Antibody Fv variants against a ParE-like toxin

The target was a type II bacterial toxin-antitoxin system ParE-like toxin domain-containing protein.

Target sequence: MKIYQSRIFENKIKKFLKQEKGILDKEIKRIIENPFVGEEKKGDLRGVYIHKFKIKTIQYLLSYRMINNGLELIMIGPHENYYRDLKSYLKRR

Starting Fv, numbered sequentially along each chain: VH: EVQLVESGGGLVQPGGSLRLSCAASGFDLDDYSMNWVRQAPGKGLEWVGQINKDLLSGTTHYAESVKGRFTISRDDSKNSLYLQMNSLKTEDTAVYYCARDPARIDEDEMYWGQGTTVTVSS VL: DIVMTQTPLSLSVTPGQPASISCKSSQSGKKQPSKGQINWVLQKPGQSPQRLIYEASKRDSGVPDRFSGSGSGTDFTLKISRVEAEDVGVYYCMQDFFFFTFGQGTKLEIK

Computed backbone of the complex, before any changes:
Amino acid sequence: MKIYQSRIFENKIKKFLKQEKGILDKEIKRIIENPFVGEEKKGDLRGVYIHKFKIKTIQYLLSYRMINNGLELIMIGPHENYYRDLKSYLKRR
Amino acid sequence: EVQLVESGGGLVQPGGSLRLSCAASGFDLDDYSMNWVRQAPGKGLEWVGQINKDLLSGTTHYAESVKGRFTISRDDSKNSLYLQMNSLKTEDTAVYYCARDPARIDEDEMYWGQGTTVTVSS
Amino acid sequence: DIVMTQTPLSLSVTPGQPASISCKSSQSGKKQPSKGQINWVLQKPGQSPQRLIYEASKRDSGVPDRFSGSGSGTDFTLKISRVEAEDVGVYYCMQDFFFFTFGQGTKLEIK
């Protein structure tokens, strides 16, 4: 399975500390093993899945979608304004 | 402008060692999975190995023909990819290319370096 | 292991005429490539390889529209609608599902 990432995802994860990247890698592995672990969204986000997990006290949302036998990691961030920002990003690109 | 430049090729005796370099410019090497591909004289392309992007923990994988003898690494501070070749055999004689895997579904192209020649001969 | 088999291995074409190259995948395990993982790579004389087609049918940036890819399952085809002198070289099909596997190559020449 090929794993792609968006530029916004790349830029965000470069700000992660080593420990935070370790947790992220574990959660990405869970998605790779079972892409249906996240919740598929509806409407404008149809086909986009959201996987939620915590790093320390902060809940992060990770959006992804399945494409031609591959997986795209789209956006990672805390819950506040997340869906507005995700919708804006996908419409703009 | 994206560029990949291989260097470090040369003539080496069987059983010897050689380190190839691939200098990247125009992009951050860590964002991409990188491959070594070789081509023996008059032959087709053969995949040698891969180092995954940093997002996938930078794990390495190798063709069976080179496993245990070759090691892929990268140096973030120099934005460079390396191929350490040990216990070289005459069948390792080839032009060696580094190649960048696309990281994005609609924006990236696959890029190749110009190649560096390794000759393993007595 | 996945094996990529190309036919023909050599092709001689009059300029302006079409060309067609076939690639068949086989596997010795449970995994095999799909169209999303099939690529076509060109190596012109004295040059590095360059990818032309990805996902079986999508052209890379700057690739002329006379190049087209198609296929599904295990059978894939690269077509050139009008061969030009600059198209000479060796064409490889390549799967990238599980690292890289190349076909044997098809040498295209102008006659």

All structures and changes in binding were computed, and none was checked by experiment.

Design 1 combined VH D28Y in CDR-H1 with VH I105F in CDR-H3 and was predicted to be severely damaging relative to the start, the initial reference. VH D28 had formed a salt bridge with target K14, and VH I105 had rested against target Y4, I67 and E72. Lost charge pairing or an ill-fitting ring could have been responsible, but the complex could not be modelled reliably.

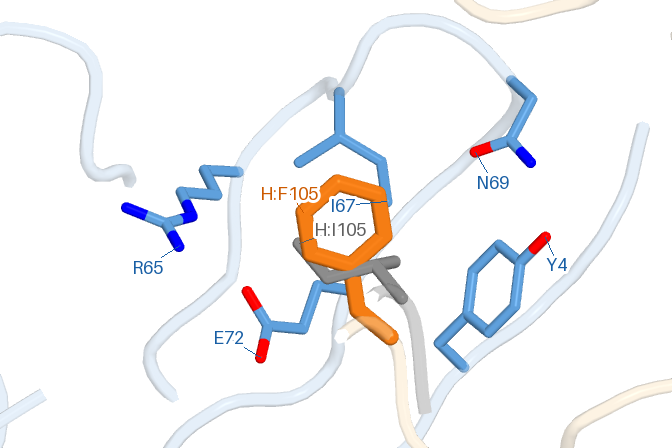
VH I105F near target Y4, I67 and E72, with the old side chain gray, the new one orange and target residues blue. Dashes in these pictures mark polar contacts in a single prediction; only those that persist from model to model count as bonds in the text.

With VH K53S in CDR-H2 and VH A103M in CDR-H3, design 2 fell sharply in predicted affinity. Both positions had held a target strand: VH K53 hydrogen bonded to the target I3 backbone and to Q5, while VH A103 paired backbones with target Q5. No dependable structure emerged. Serine was probably too short to replace lysine, and methionine may have crowded the backbone pairing.

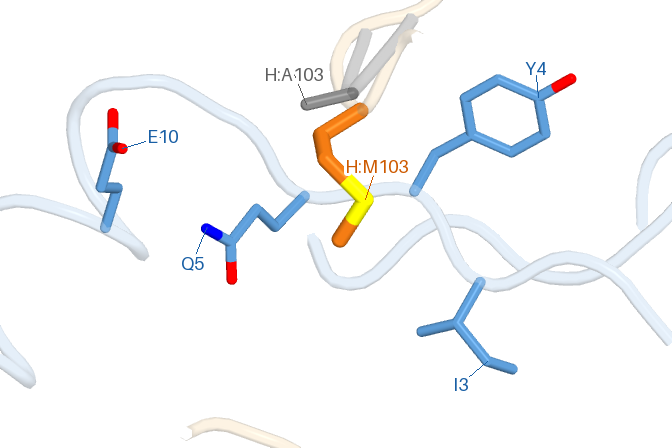
VH A103M beside target I3, Y4, Q5 and E10.

Design 3, VH D31Y in CDR-H1 with VL F100Y in CDR-L3, was predicted to be advantageous and became the reference. VH D31 had formed a salt bridge with target K14 but also lay against the like-charged E10. Tyrosine kept the backbone hydrogen bond to target Q5 and covered E10, I13 and K14 on the target helix, so relief of repulsion plausibly outweighed the lost bridge. VH S57 also gained a hydrogen bond to target K29. VL position 100 made no lasting contact in either form, although neither substitution was tested alone.

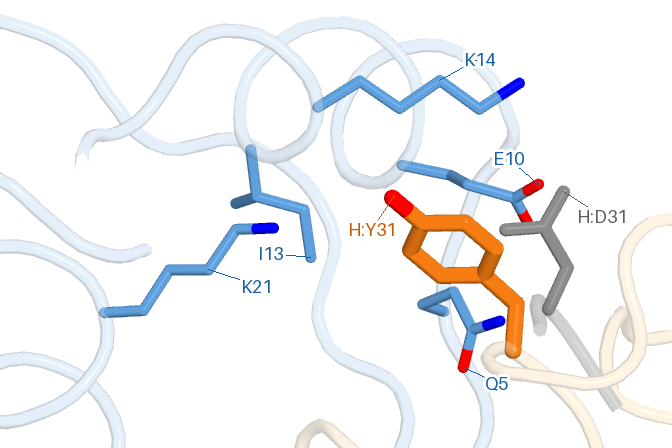
VH D31Y with target Q5, E10, I13 and K14.

Predicted affinity dropped steeply for design 4, VH Y31E with VH K53Y. Its binding geometry was uncertain. Glutamate presumably restored the repulsion with target E10, and a rigid tyrosine may have been unable to reproduce the lysine's hydrogen bonds to target I3 and Q5.

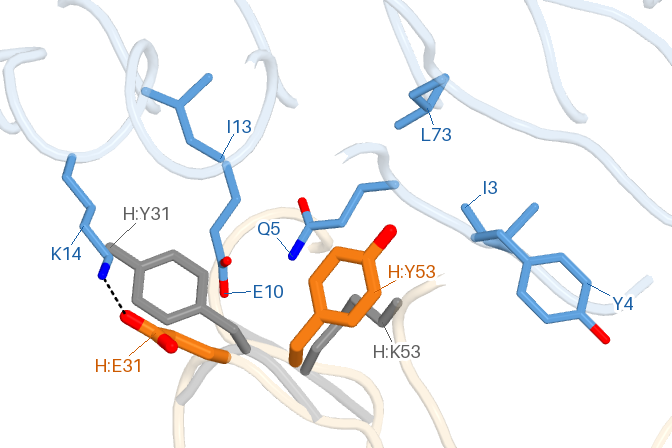
VH Y31E and VH K53Y with target I3, Q5, E10 and K14.

Design 5 carried VH Y31G and VH K53N, a pair predicted to be very damaging. Glycine removed the side chain that had covered the target helix, and asparagine offered less reach toward target I3 and Q5. Without a trustworthy model of the complex, both explanations remained tentative.

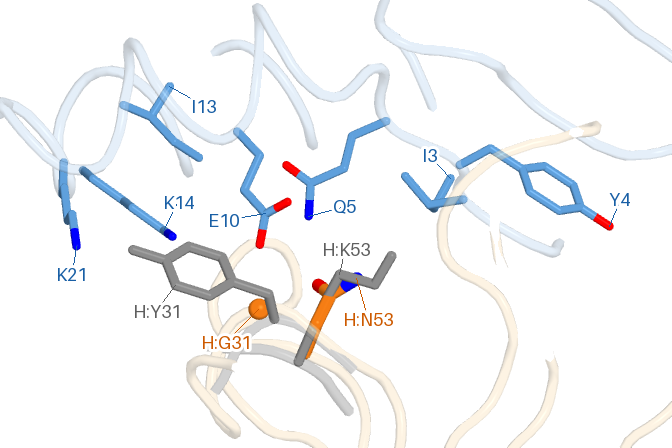
VH Y31G and VH K53N with target I3, Q5, I13 and K14.

VH K53S alone, design 6, lowered predicted affinity. Serine lost the bonds to target I3 and Q5, and nearby VH S57 lost its bonds to target D25 and K29. New packing between VH Y31 and target Q5 did not compensate. The long lysine thus appeared to anchor CDR-H2 as well as engage the strand.

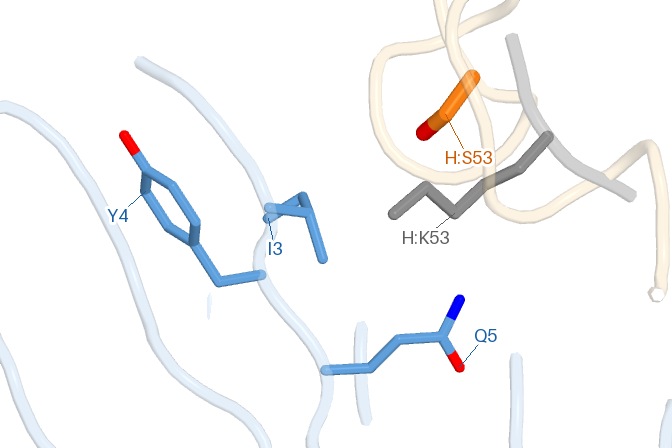
VH K53S beside target I3, Y4 and Q5.

Design 7 introduced VL Q37N in CDR-L1 and VL F97G in CDR-L3, and predicted affinity rose, making it the reference. Glutamine had only grazed target loop residue N69, whereas the shorter asparagine settled against it. VL position 97 remained in marginal contact with target M1, and VH S57 lost its bond to target D25. A closer fit at the loop may have helped, but removal of the phenyl ring could also have contributed.

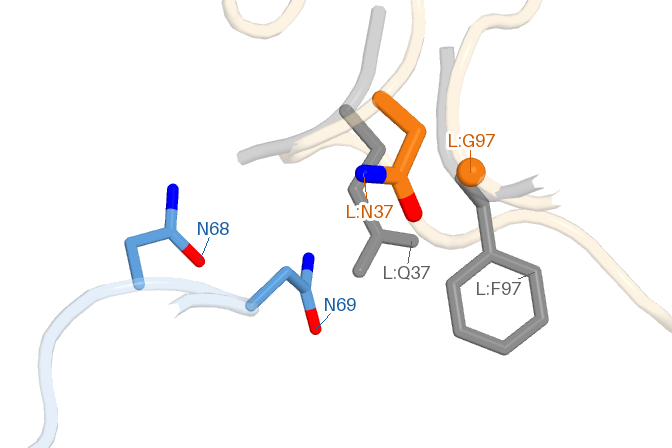
VL Q37N and VL F97G with target N68 and N69.

The pairing of VH A103D and VL N37K in design 8 was predicted to be strongly damaging. The Fv could not be placed on the target with confidence. Aspartate might have buried a charge beside the backbone bond to target Q5, while lysine might have been too long for the space beside target N69.

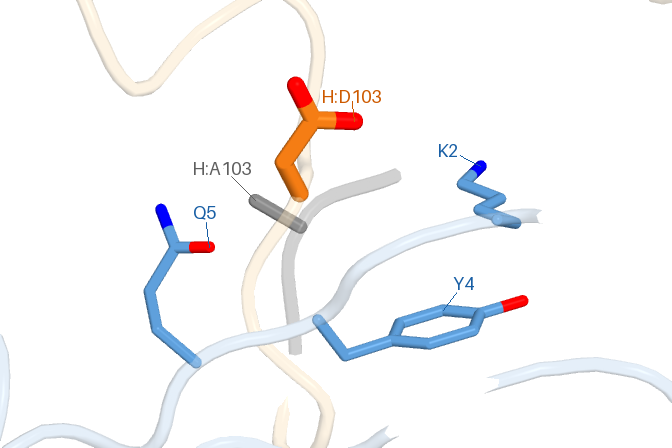
VH A103D near target K2, Y4 and Q5.

Design 9 made the single CDR-H3 substitution VH R104N, and predicted affinity fell greatly. Arginine had lain against target R7, despite their like charges, and formed a salt bridge with target E10. Asparagine kept the packing but offered only a hydrogen bond in place of the bridge. Added contacts from VH L55 to target F9 and L24, and from VH S57 to target D25, did not make up for it, suggesting that the charge pair mattered considerably.

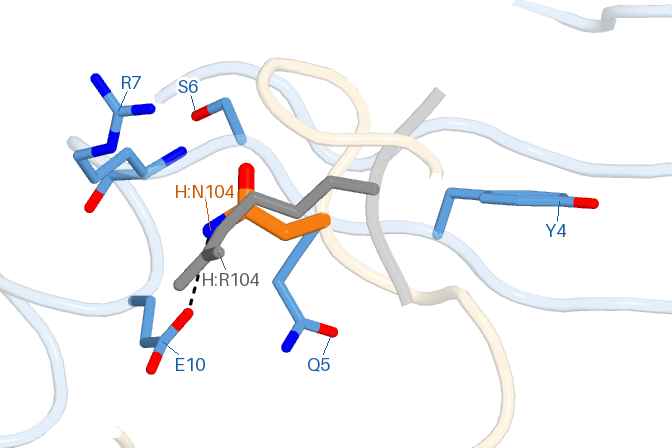
VH R104N with target R7 and E10.

VH Y31S, design 10, was predicted to be tolerated, with about the same outcome as the reference, which kept its tyrosine. Serine preserved the backbone bond to target Q5 and hydrogen bonded to target E10 but gave up packing against I13 and K14. VH D28 gained a salt bridge with target K14. The ring therefore seemed dispensable, and avoiding a negative charge here may have mattered more than size.

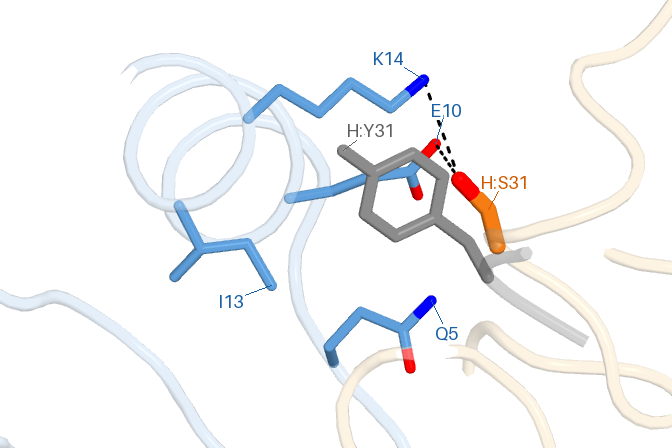
VH Y31S with target Q5, E10, I13 and K14.

In design 11, VH P102N in CDR-H3 raised predicted affinity and was carried into the reference. Proline had brushed target K2 and Y4, asparagine brushed only Y4, and the salt bridge between VH E107 and target R7 disappeared. These contacts did not explain the gain.

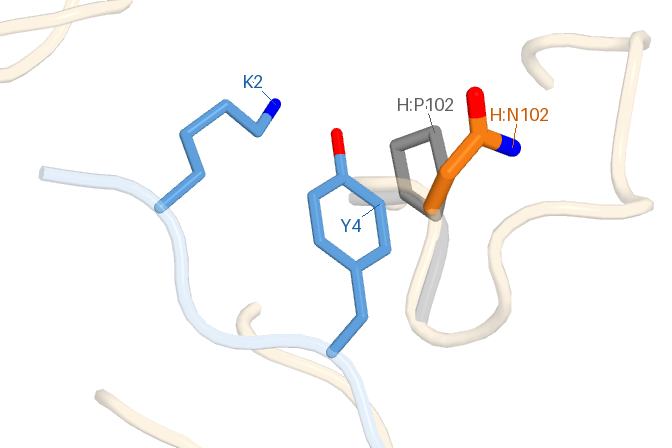
VH P102N near target K2 and Y4.

Design 12, VH D54L in CDR-H2 with VL D96L in CDR-L3, was predicted to be highly damaging. The aspartates had formed salt bridges with target K21 and K2, respectively, and neither leucine held a stable contact. VH N102 picked up hydrogen bonding to target K2, while VL G36 lost its backbone bond to target N69. Losing one or both charge pairs was the likeliest cause.

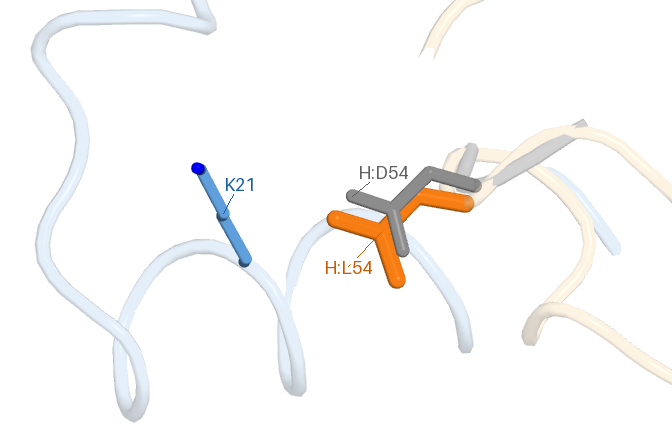
VH D54L beside target K21.

Combining VH R104N with VL N37D in design 13 brought a large fall in predicted affinity. Asparagine again lacked the bridge to target E10, and VL position 37 lost its faint contacts with target K2 and N69. Elsewhere, new hydrogen bonds appeared, but the bridge from VH D54 to target K21 broke. Since VH R104N had fared badly alone, the effect of VL N37D was unclear.

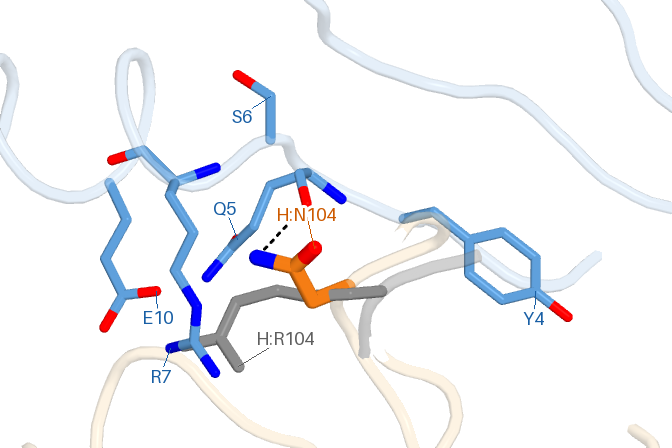
VH R104N near target Q5, R7 and E10.

Design 14 paired VH A103T with VL S34H in CDR-L1 and was predicted to be severely damaging. Threonine kept the backbone bond to target Q5, and histidine, like serine, scarcely reached target N68. Contacts shifted in CDR-H2 instead: VH D54 lost its bridge to target K21, and VH L55 traded target Q5 for F9 and L24. The branched threonine may have nudged the Fv aside, but the local contacts gave no clear explanation.

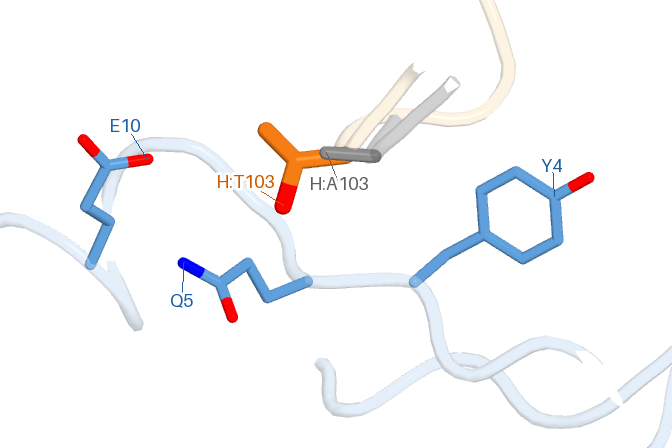
VH A103T with target Y4, Q5 and E10.

For design 15, VH L29F in CDR-H1 with VL E55A in CDR-L2, predicted affinity rose, and both substitutions were kept. VH position 29 had no persistent target contact before or after, and alanine dropped the glutamate's slight contact with target N69. Salt bridges formed from VH D101 to target K2 and from VH D28 to target K14, although VH D28 also neared the like-charged target E10 and some other contacts lapsed. The benefit was probably indirect, perhaps through loop positioning, and could not be assigned to either substitution.

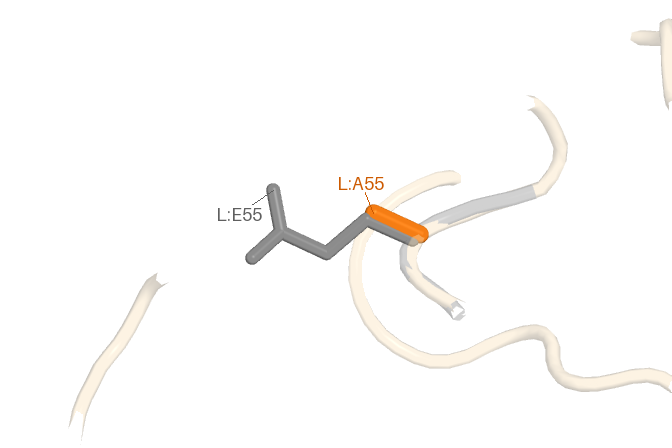
VL E55A, with the previous binder overlaid on the new pose and no target residue near enough to draw.

Design 15 was the best overall, with predicted binding far better than the start. It carried VH L29F, D31Y and P102N, and VL Q37N, E55A, F97G and F100Y.

Final Fv: VH: EVQLVESGGGLVQPGGSLRLSCAASGFDFDYYSMNWVRQAPGKGLEWVGQINKDLLSGTTHYAESVKGRFTISRDDSKNSLYLQMNSLKTEDTAVYYCARDNARIDEDEMYWGQGTTVTVSS VL: DIVMTQTPLSLSVTPGQPASISCKSSQSGKKQPSKGNINWVLQKPGQSPQRLIYAASKRDSGVPDRFSGSGSGTDFTLKISRVEAEDVGVYYCMQDGFFYTFGQGTKLEIK

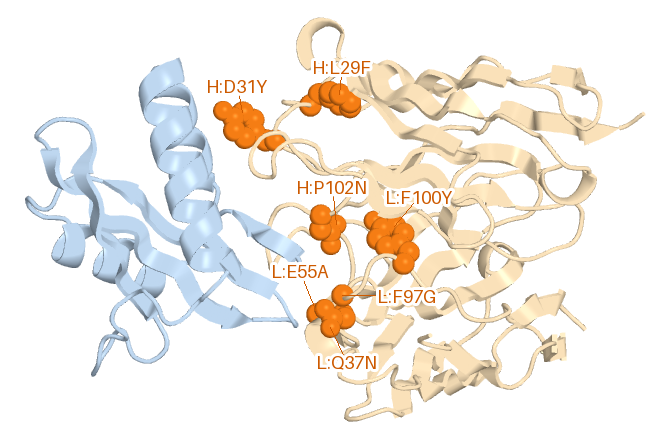
The final complex, with the target pale blue, the binder pale orange and side chains differing from the start as orange spheres.

The predictions favored a binder that held the target's first strand with a long hydrogen bond donor at VH K53, a small residue pairing backbones at VH A103, and aliphatic packing from VH L56 and I105. At the adjoining target helix, they favored a neutral tyrosine or serine at VH position 31 and a positive VH R104 facing target E10. Target lysines were met by acids: K14 by VH D28, K21 by VH D54, and K2 by VH D101 and VL D96. A short amide at VL N37 suited the target loop at N68 and N69. The clearest substitutions to avoid were those replacing VH K53 or R104 with short neutral residues. Enlarging VH A103, charging VL position 37, placing an acid at VH position 31 and removing the acids at VH D28, VH D54 or VL D96 also looked unfavorable, though that evidence came only from paired substitutions.